# Redesigning a nanobody against a Nesterenkonia excisionase family DNA binding protein

Target, an excisionase family DNA binding protein from Nesterenkonia: MSRRTRNAVEVKDAAQMLASEHKPVSTSTVYRLIHKGELEAFKLTDGRTGKILIYEDSIEAFKTRRAVAVPYDRRRILELLAAP

Starting nanobody, numbered sequentially along the chain: QVQLQESGGGLVAAGGSLRLSCAASGNVSNINTMGWYRQAPGKERELVASINSFGGTNYADSVKGRFTISRDNAKNTVYLAMASLKPEDTAVYYCAAEVLKVLGSRRYQVEEERYWGQGTQVTVSS

Predicted starting complex, target first:
């Protein structure tokens, strides 16, 4: 048996986390990514709402996979090597 | 506290089928994700299939198209239909359930606790 604590956010906040300075992200995109299995989410069932929450670490993992998937760009490669 | 009881394992010839079942009991109201893992001798336990409370499924690449996970929420039971079995599917199959405790609002703290069954042996002969 294992136990861990993770942070999760609502769909609107997930969209903000996925957005870049030049490209906003819609809540529809977040739902699509959840459906495709690209983001890890669950339904909050306490009380009367069916609110969907997305794990922050899955959002960051997705962003990392997306960044690594464009290693051909010389600028991108230099950014990855310079990261702490 | 959650207890998980697997059943349906056994010996089957290559190309055959089996259906595993896992019934959850105890404090089942907070179960979110249920699934199946397997562990062959000398290997790490690996995810086979999972199903969340939305009905969304996730499969290991090695079993896609051959295995189907399903869930009966009223019975707190998860099933794994295994078809076109291969010798490399031989392993102990473990049921798992993820229980969540969610605190806060807008930026939530989620405590995850994973419970395991005792496992059921699946052996696929060539």
């Amino acid at each position: 048996m294992s136990r861990r604590t993770r942070n999760a956010v609502e769909v609107k906040d997930a969209a903000q986390m996925l957005a870049s300075e030049h490209k906003p992200v819609s809540t529809s995109t977040v739902y699509r990514l959840i459906h495709k299995g690209e983001l890890e989410a669950f339904k909050l069932t306490d009380g009367r709402t069916g609110k969907i929450l997305i794990y922050e670490d899955s959002i960051e993992a997705f962003k990392t996979r997306r960044a690594v998937a464009v290693p051909y760009d010389r600028r991108r490669i230099l950014e990855l090597l310079a990261a702490p | 506290q959650v207890q998980l009881q697997e059943s349906g394992g056994g010996l089957v010839a290559a190309g055959g089928s089996l259906r595993l079942s896992c019934a959850a009991s105890g404090n089942v109201s907070n179960i979110n994700t249920m699934g199946w893992y397997r562990q062959a001798p000398g290997k790490e336990r690996e995810l086979v299939a999972s199903i969340n409370s939305f009905g969304g499924t996730n499969y290991a690449d090695s079993v896609k198209g051959r295995f189907t996970i399903s869930r009966d929420n009223a019975k707190n039971t998860v099933y794994l239909a295994m078809a076109s079995l291969k010798p490399e599917d031989t392993a102990v199959y473990y049921c798992a359930a993820e229980v969540l405790k969610v605190l806060g609002s807008r930026r939530y703290q989620v405590e995850e606790e994973r419970y395991w069954g005792q496992g059921t042996q699946v052996t696929v002969s060539s």

All structures and binding changes here are computed predictions, with no measurement to confirm them.

## N32D and S53V

What do N32D in CDR1 and S53V in CDR2 do? Their predicted effect is negative, so the starting nanobody remains the baseline. Asn32 only grazes the target's Phe42, and Ser53 its Lys43. The variant has no reliable pose, and such faint contacts don't explain why.

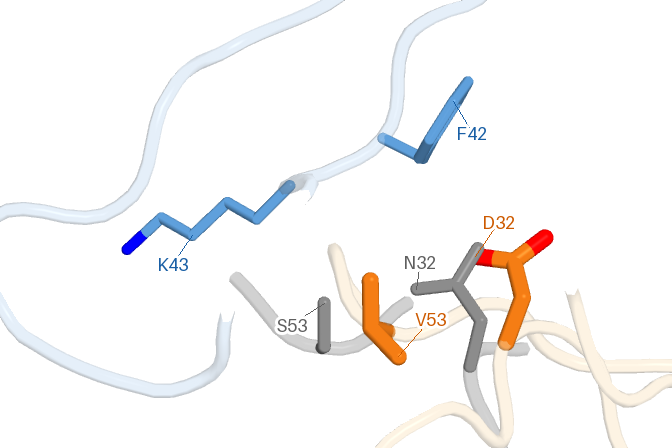
N32D and S53V near Phe42 and Lys43, with old side chains gray, new ones orange and target residues blue. These views use one predicted model apiece and draw its polar contacts as dashes; only those that persist from model to model count as bonds in the text.

## N30Q and R114E

How about N30Q in CDR1 with R114E in CDR3? The predicted effect is positive, and this design becomes the baseline. Asn30 has no stable contact, whereas the longer Gln30 hydrogen-bonds to the target's Lys43 backbone and Thr45, and rests against its Leu44. Glu114 hydrogen-bonds to the target's Ser2, which Arg114 held backbone to backbone. Extra reach at 30 may help, as may removing a positive charge near the target's arginine-rich N-terminus.

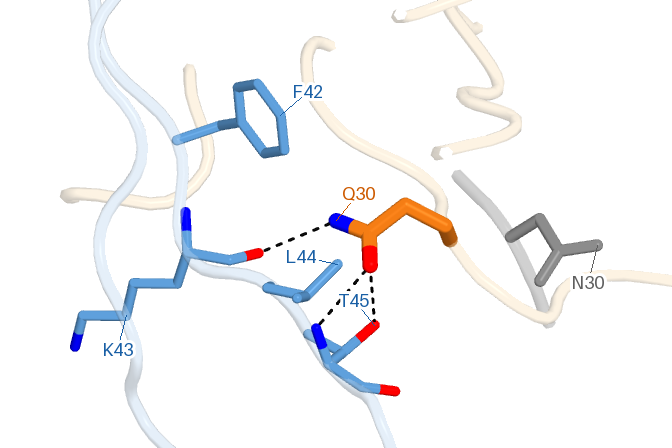
N30Q beside the target's Phe42, Lys43, Leu44 and Thr45.

## N32Q, V102Y, E112L and E113L

Can the nanobody take N32Q along with V102Y, E112L and E113L in CDR3? The predicted effect is strongly negative. In the baseline, Glu112 forms salt bridges with the target's Arg4 and Arg6, and Glu113 with its Arg3. Val102 sits against the target's Phe42 and Leu44. Leucines cannot pair with those charges, a plausible cause, but no trustworthy pose emerges to check it.

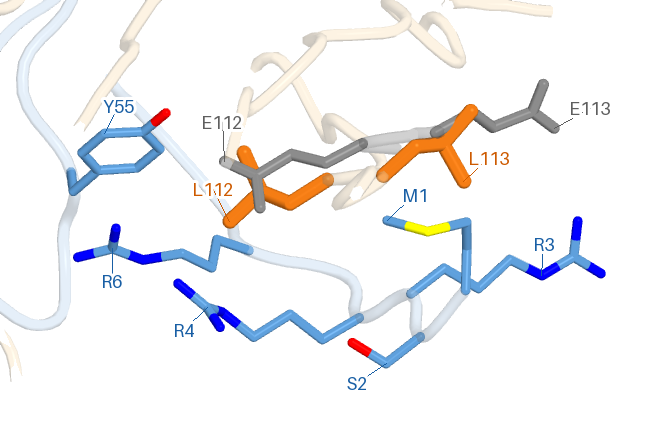
E112L and E113L near the target's Arg3, Arg4, Arg6 and Tyr55.

## G56V and Q109K

What follows from G56V in CDR2 and Q109K in CDR3? Here the predicted effect is positive, and both join the baseline. Gly56 makes no lasting contact, while Val56 lies against the target's His35 and Gly37, and the binder's Phe54 now reaches His35 too. Where Gln109 brushed the target's Arg6 and Asn7, Lys109 leans on Thr5 and hydrogen-bonds to Asn7. Either added patch could account for the gain.

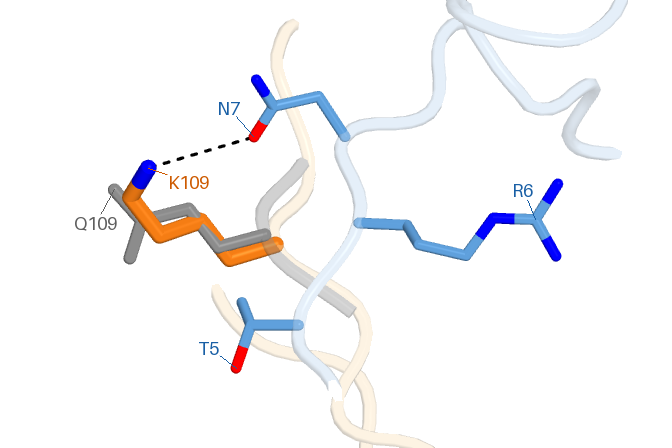
Q109K alongside the target's Thr5, Arg6 and Asn7.

## Y108K and E111D

Where do Y108K and E111D in CDR3 lead? To a large negative predicted effect. Tyr108 covers the target's Ala8, Glu10 and Leu53 and hydrogen-bonds to Glu10. Lys108 keeps the backbone bond to Ala8, but packs only against Leu53. Asp111 gains a hydrogen bond to the target's Thr5, while Lys109 loses its bond to Asn7. The missing ring probably matters, since a flexible lysine is a poor substitute for a broad, flat surface.

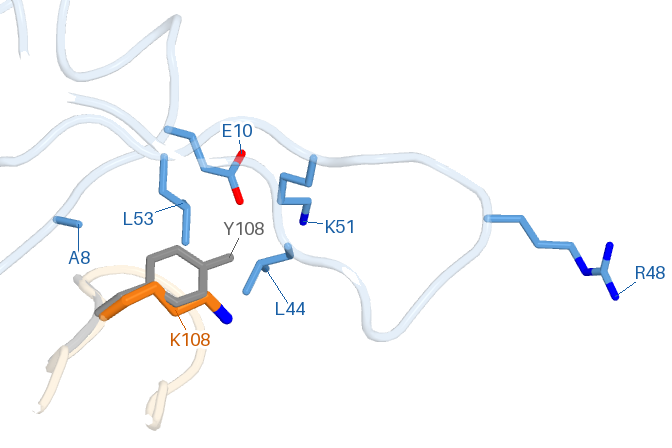
Y108K with the target's Ala8, Glu10, Lys51 and Leu53.

## N32D, T33P, N58K and E113Y

What if N32D and T33P in CDR1 are combined with N58K in CDR2 and E113Y in CDR3? The predicted effect is positive, and all four are carried forward. Tyr113 trades the glutamate's salt bridge to the target's Arg3 for packing against Met1 and Arg3 and a hydrogen bond to Arg3. Aromatic rings pair well with arginine, though this substitution isn't isolated.

Asp32 touches the target's Phe42 as Asn32 did, and positions 33 and 58 make no stable contact before or after. N32D is evidently tolerable here, which casts suspicion on S53V in the first design.

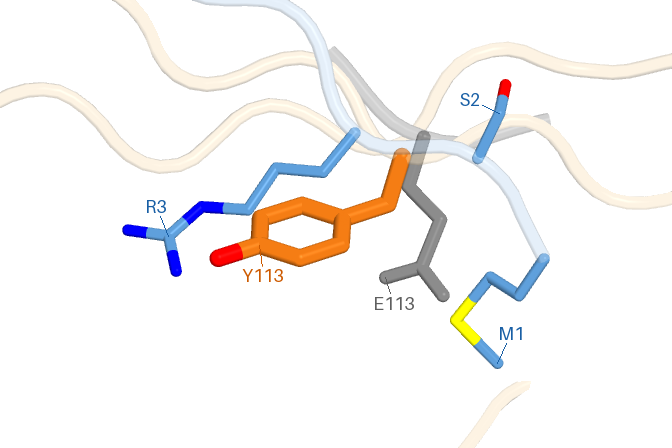
E113Y next to the target's Met1, Ser2 and Arg3.

## N52H, S105G, Y108F and Y115F

How does N52H in CDR2 fare with S105G, Y108F and Y115F in CDR3? The predicted effect comes out negative. Phe108 preserves the tyrosine's packing but, lacking a hydroxyl, loses the hydrogen bonds to the target's Glu10 and Lys51. Phe115 lets go of the target's Met1, while His52 and Gly105 make only glancing contacts. The hydroxyls may be worth keeping, though packing shifts elsewhere too.

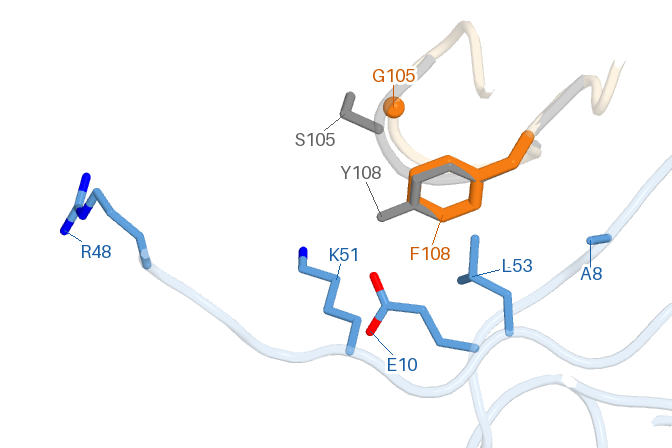
Y108F and S105G near the target's Ala8, Glu10, Lys51 and Leu53.

## S29F, G104Q, E112Q and Y113L

What comes of S29F in CDR1 plus G104Q, E112Q and Y113L in CDR3? A negative predicted effect. Gln112 still hydrogen-bonds to the target's Arg4, Arg6 and Tyr55, but a neutral amide cannot form salt bridges. Leu113 keeps only the packing on the target's Arg3. Positions 29 and 104 lose their backbone hydrogen bonds to the target's Thr45 and Arg48, respectively. Any of these losses could contribute.

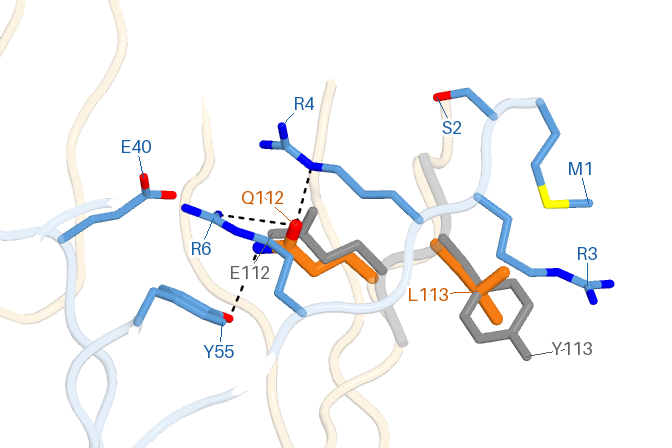
E112Q and Y113L among the target's Met1, Arg3, Arg4, Arg6 and Tyr55.

## G104W and S105R

Is there room in CDR3 for G104W and S105R? The predicted effect is sharply negative. Neither new side chain finds a steady partner, and Gly104's backbone bond to the target's Arg48 disappears. Further along, Glu111 loses its salt bridge to the target's Arg3 and Tyr113 its hydrogen bond there. The loop may need a backbone shape that glycine adopts more easily.

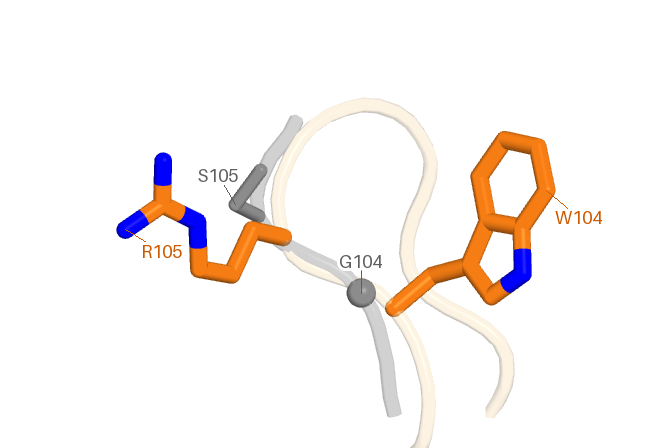
G104W and S105R, with no target residue close enough to draw.

## S29K, F54L, V102Y and E112Y

What happens with S29K, F54L, V102Y and E112Y, spread across all three CDRs? Together they have a strongly negative predicted effect. Leu54 no longer reaches the target's Ile34 and His35 as Phe54 does. Tyr102 retains the target's Leu44 but loses Phe42 and the backbone bond to Arg48. Tyr112 packs against the target's Arg4 and Arg6 without salt bridges, and Lys29 gives up the bond to its Thr45. With so much disturbed, no single cause stands out.

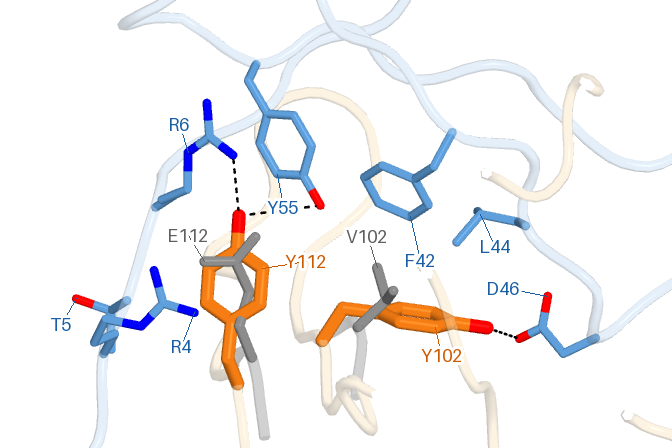
E112Y and V102Y with the target's Arg4, Arg6, Phe42, Leu44 and Tyr55.

## Q30H and D32Y

What about two rings in CDR1, Q30H and D32Y? For this pair the predicted effect is negative. His30 packs on the target's Leu44 and bonds to its backbone, replacing Gln30's hydrogen bonds to Lys43 and Thr45. Tyr32 loses touch with the target's Phe42, and distant bonds to its Arg3 also go. Glutamine's flexible amide seems better suited to this stretch of backbone.

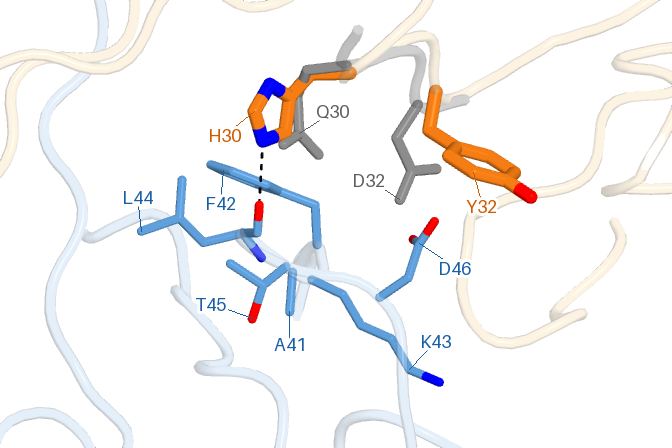
Q30H and D32Y along the target's Phe42, Lys43, Leu44 and Thr45.

## F54Y, V102L, Y113F and Y115N

How do F54Y, V102L, Y113F and Y115N work together? Their predicted effect is heavily negative, and no dependable pose is found. Baseline Phe54 nestles among the target's Ile34, His35, Ala41, Phe42 and Ile52, a largely nonpolar site where a hydroxyl might be unwelcome. That remains a guess, since the other substitutions also alter residues that touch the target.

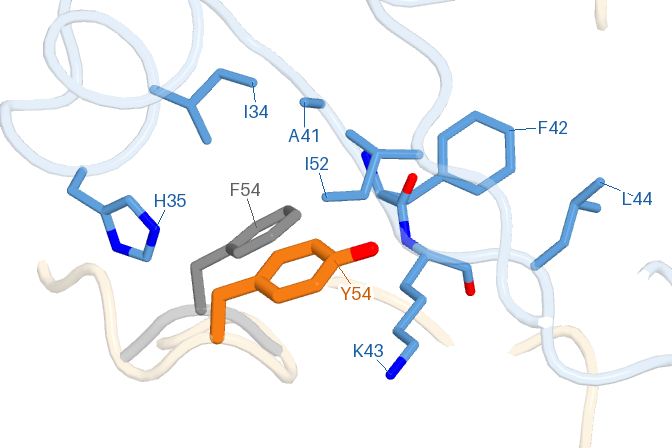
F54Y overlaid on the baseline pose, among the target's Ile34, His35, Ala41, Phe42 and Ile52.

## F54A and E114W

What do F54A in CDR2 and E114W in CDR3 bring? The predicted effect is negative by a wide margin. Ala54 merely grazes the target's Ala41, leaving the phenylalanine's site mostly empty, and Gln30 loses its hold on the target's Thr45. Trp114 only skims the target's Met1 and Ser2, as Glu114 does in this baseline. The missing ring at 54 is the likelier cause.

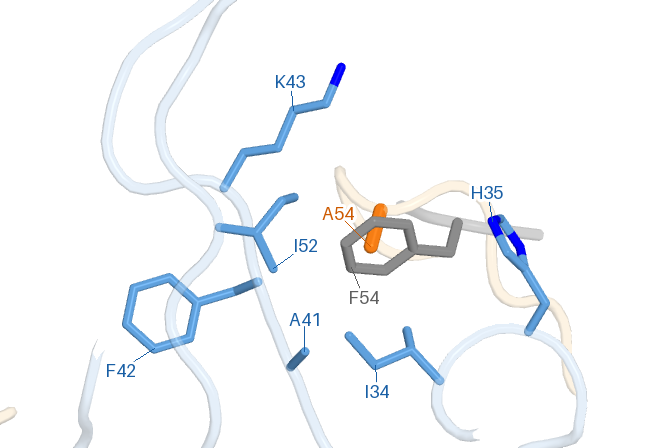
F54A facing the target's Ile34, His35, Ala41, Phe42 and Ile52.

## D32R, N52Y, Y113E and Y115R

How does the nanobody respond to D32R, N52Y, Y113E and Y115R? The predicted effect is negative. Glu113 restores the salt bridge to the target's Arg3, but neither it nor Arg115 packs against Met1 as the tyrosines do. Arg32 still meets the target's Phe42 and Tyr52 only brushes its Glu40, while Gln30 loses its hydrogen bonds. The salt bridge apparently cannot offset these losses.

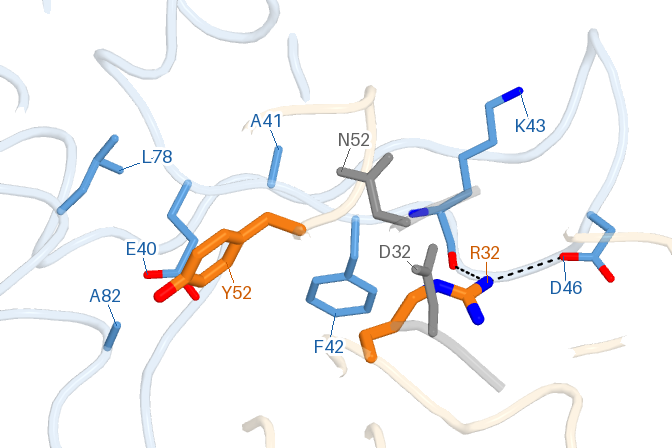
D32R and N52Y near the target's Glu40, Ala41, Phe42 and Lys43.

## L100I and E114D

Do the conservative CDR3 substitutions L100I and E114D matter? They have a negative predicted effect. Ile100 packs on the target's Phe42 just as Leu100 does, and Asp114 adds hydrogen bonds to its Ser2. The contacts don't explain this result.

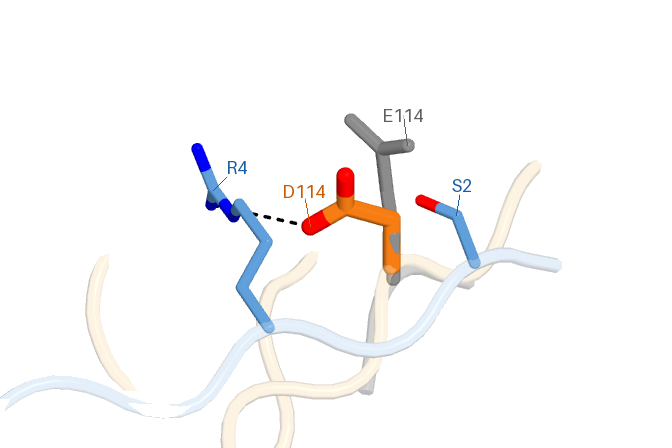
E114D beside the target's Ser2 and Arg4.

## S29F, Q30T, Y108S and Y113I

What is the result of S29F and Q30T in CDR1 with Y108S and Y113I in CDR3? Negative is again the predicted direction. Ser108 keeps only the backbone bond to the target's Ala8, and Ile113 scarcely reaches its Arg3. The shorter Thr30 holds the target's Thr45 but not Lys43, while Phe29 loses the serine's backbone bond to Thr45. Reduced coverage by the smaller side chains is a likely factor.

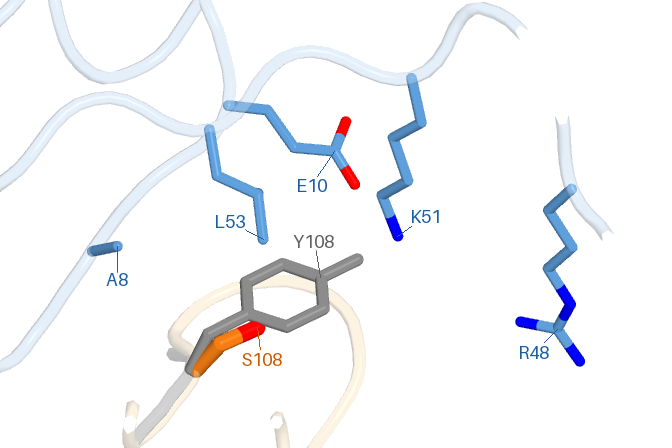
Y108S with the target's Ala8, Glu10, Lys51 and Leu53.

## S53D and F54W

And S53D with F54W in CDR2? The predicted effect is negative, so the baseline stays. Trp54 touches the target's Ile34, His35 and Ile52 but loses Ala41 and Phe42, suggesting that the larger ring sits differently. Asp53 only grazes the target's Lys43, with no salt bridge, and Asp32 slips off its Phe42.

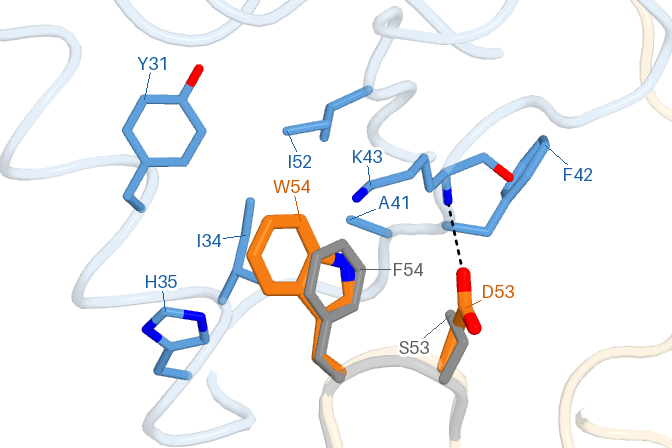
F54W and S53D among the target's Ile34, His35, Phe42, Lys43 and Ile52.

## What this target wants from a binder

The best design carries N30Q, N32D, T33P, G56V, N58K, Q109K, E113Y and R114E. It has a confidently modelled interface and a large positive predicted effect relative to the start.

Its sequence: QVQLQESGGGLVAAGGSLRLSCAASGNVSQIDPMGWYRQAPGKERELVASINSFGVTKYADSVKGRFTISRDNAKNTVYLAMASLKPEDTAVYYCAAEVLKVLGSRRYKVEEYEYWGQGTQVTVSS

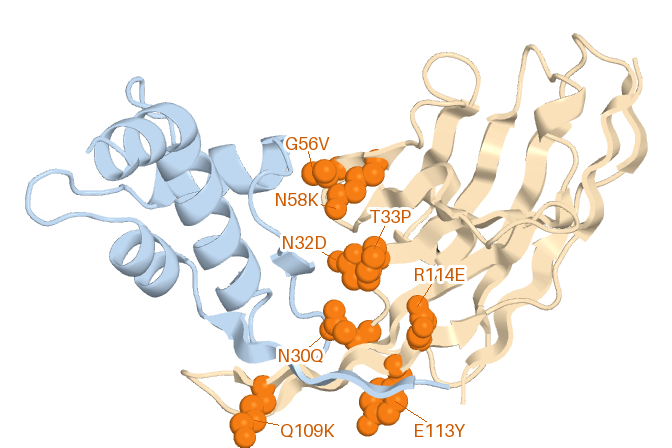
The final complex, with the target pale blue, the binder pale orange and side chains that differ from the start as orange spheres.

The predictions favor a CDR3 that pairs backbone to backbone with the target's N-terminal strand through positions 108, 110 and 112. Along it, they favor Tyr108 for its ring and hydroxyl, glutamates at 111 and 112 for the target's Arg3, Arg4 and Arg6, and tyrosines at 113 and 115 over its Met1. The binder's Arg107 adds a salt bridge to the target's Glu56.

Around the target's Phe42, they favor nonpolar packing from Phe54, Leu100, Val102 and Val110, with Val56 against the target's His35 and Gln30 hydrogen-bonding to its Lys43 and Thr45.

Substitutions always came in groups, so individual preferences are inferences. Still, the predictions disfavor every design that replaces Phe54 or Tyr108, removes the charge at 112, or puts a larger residue at 29, 102 or 104.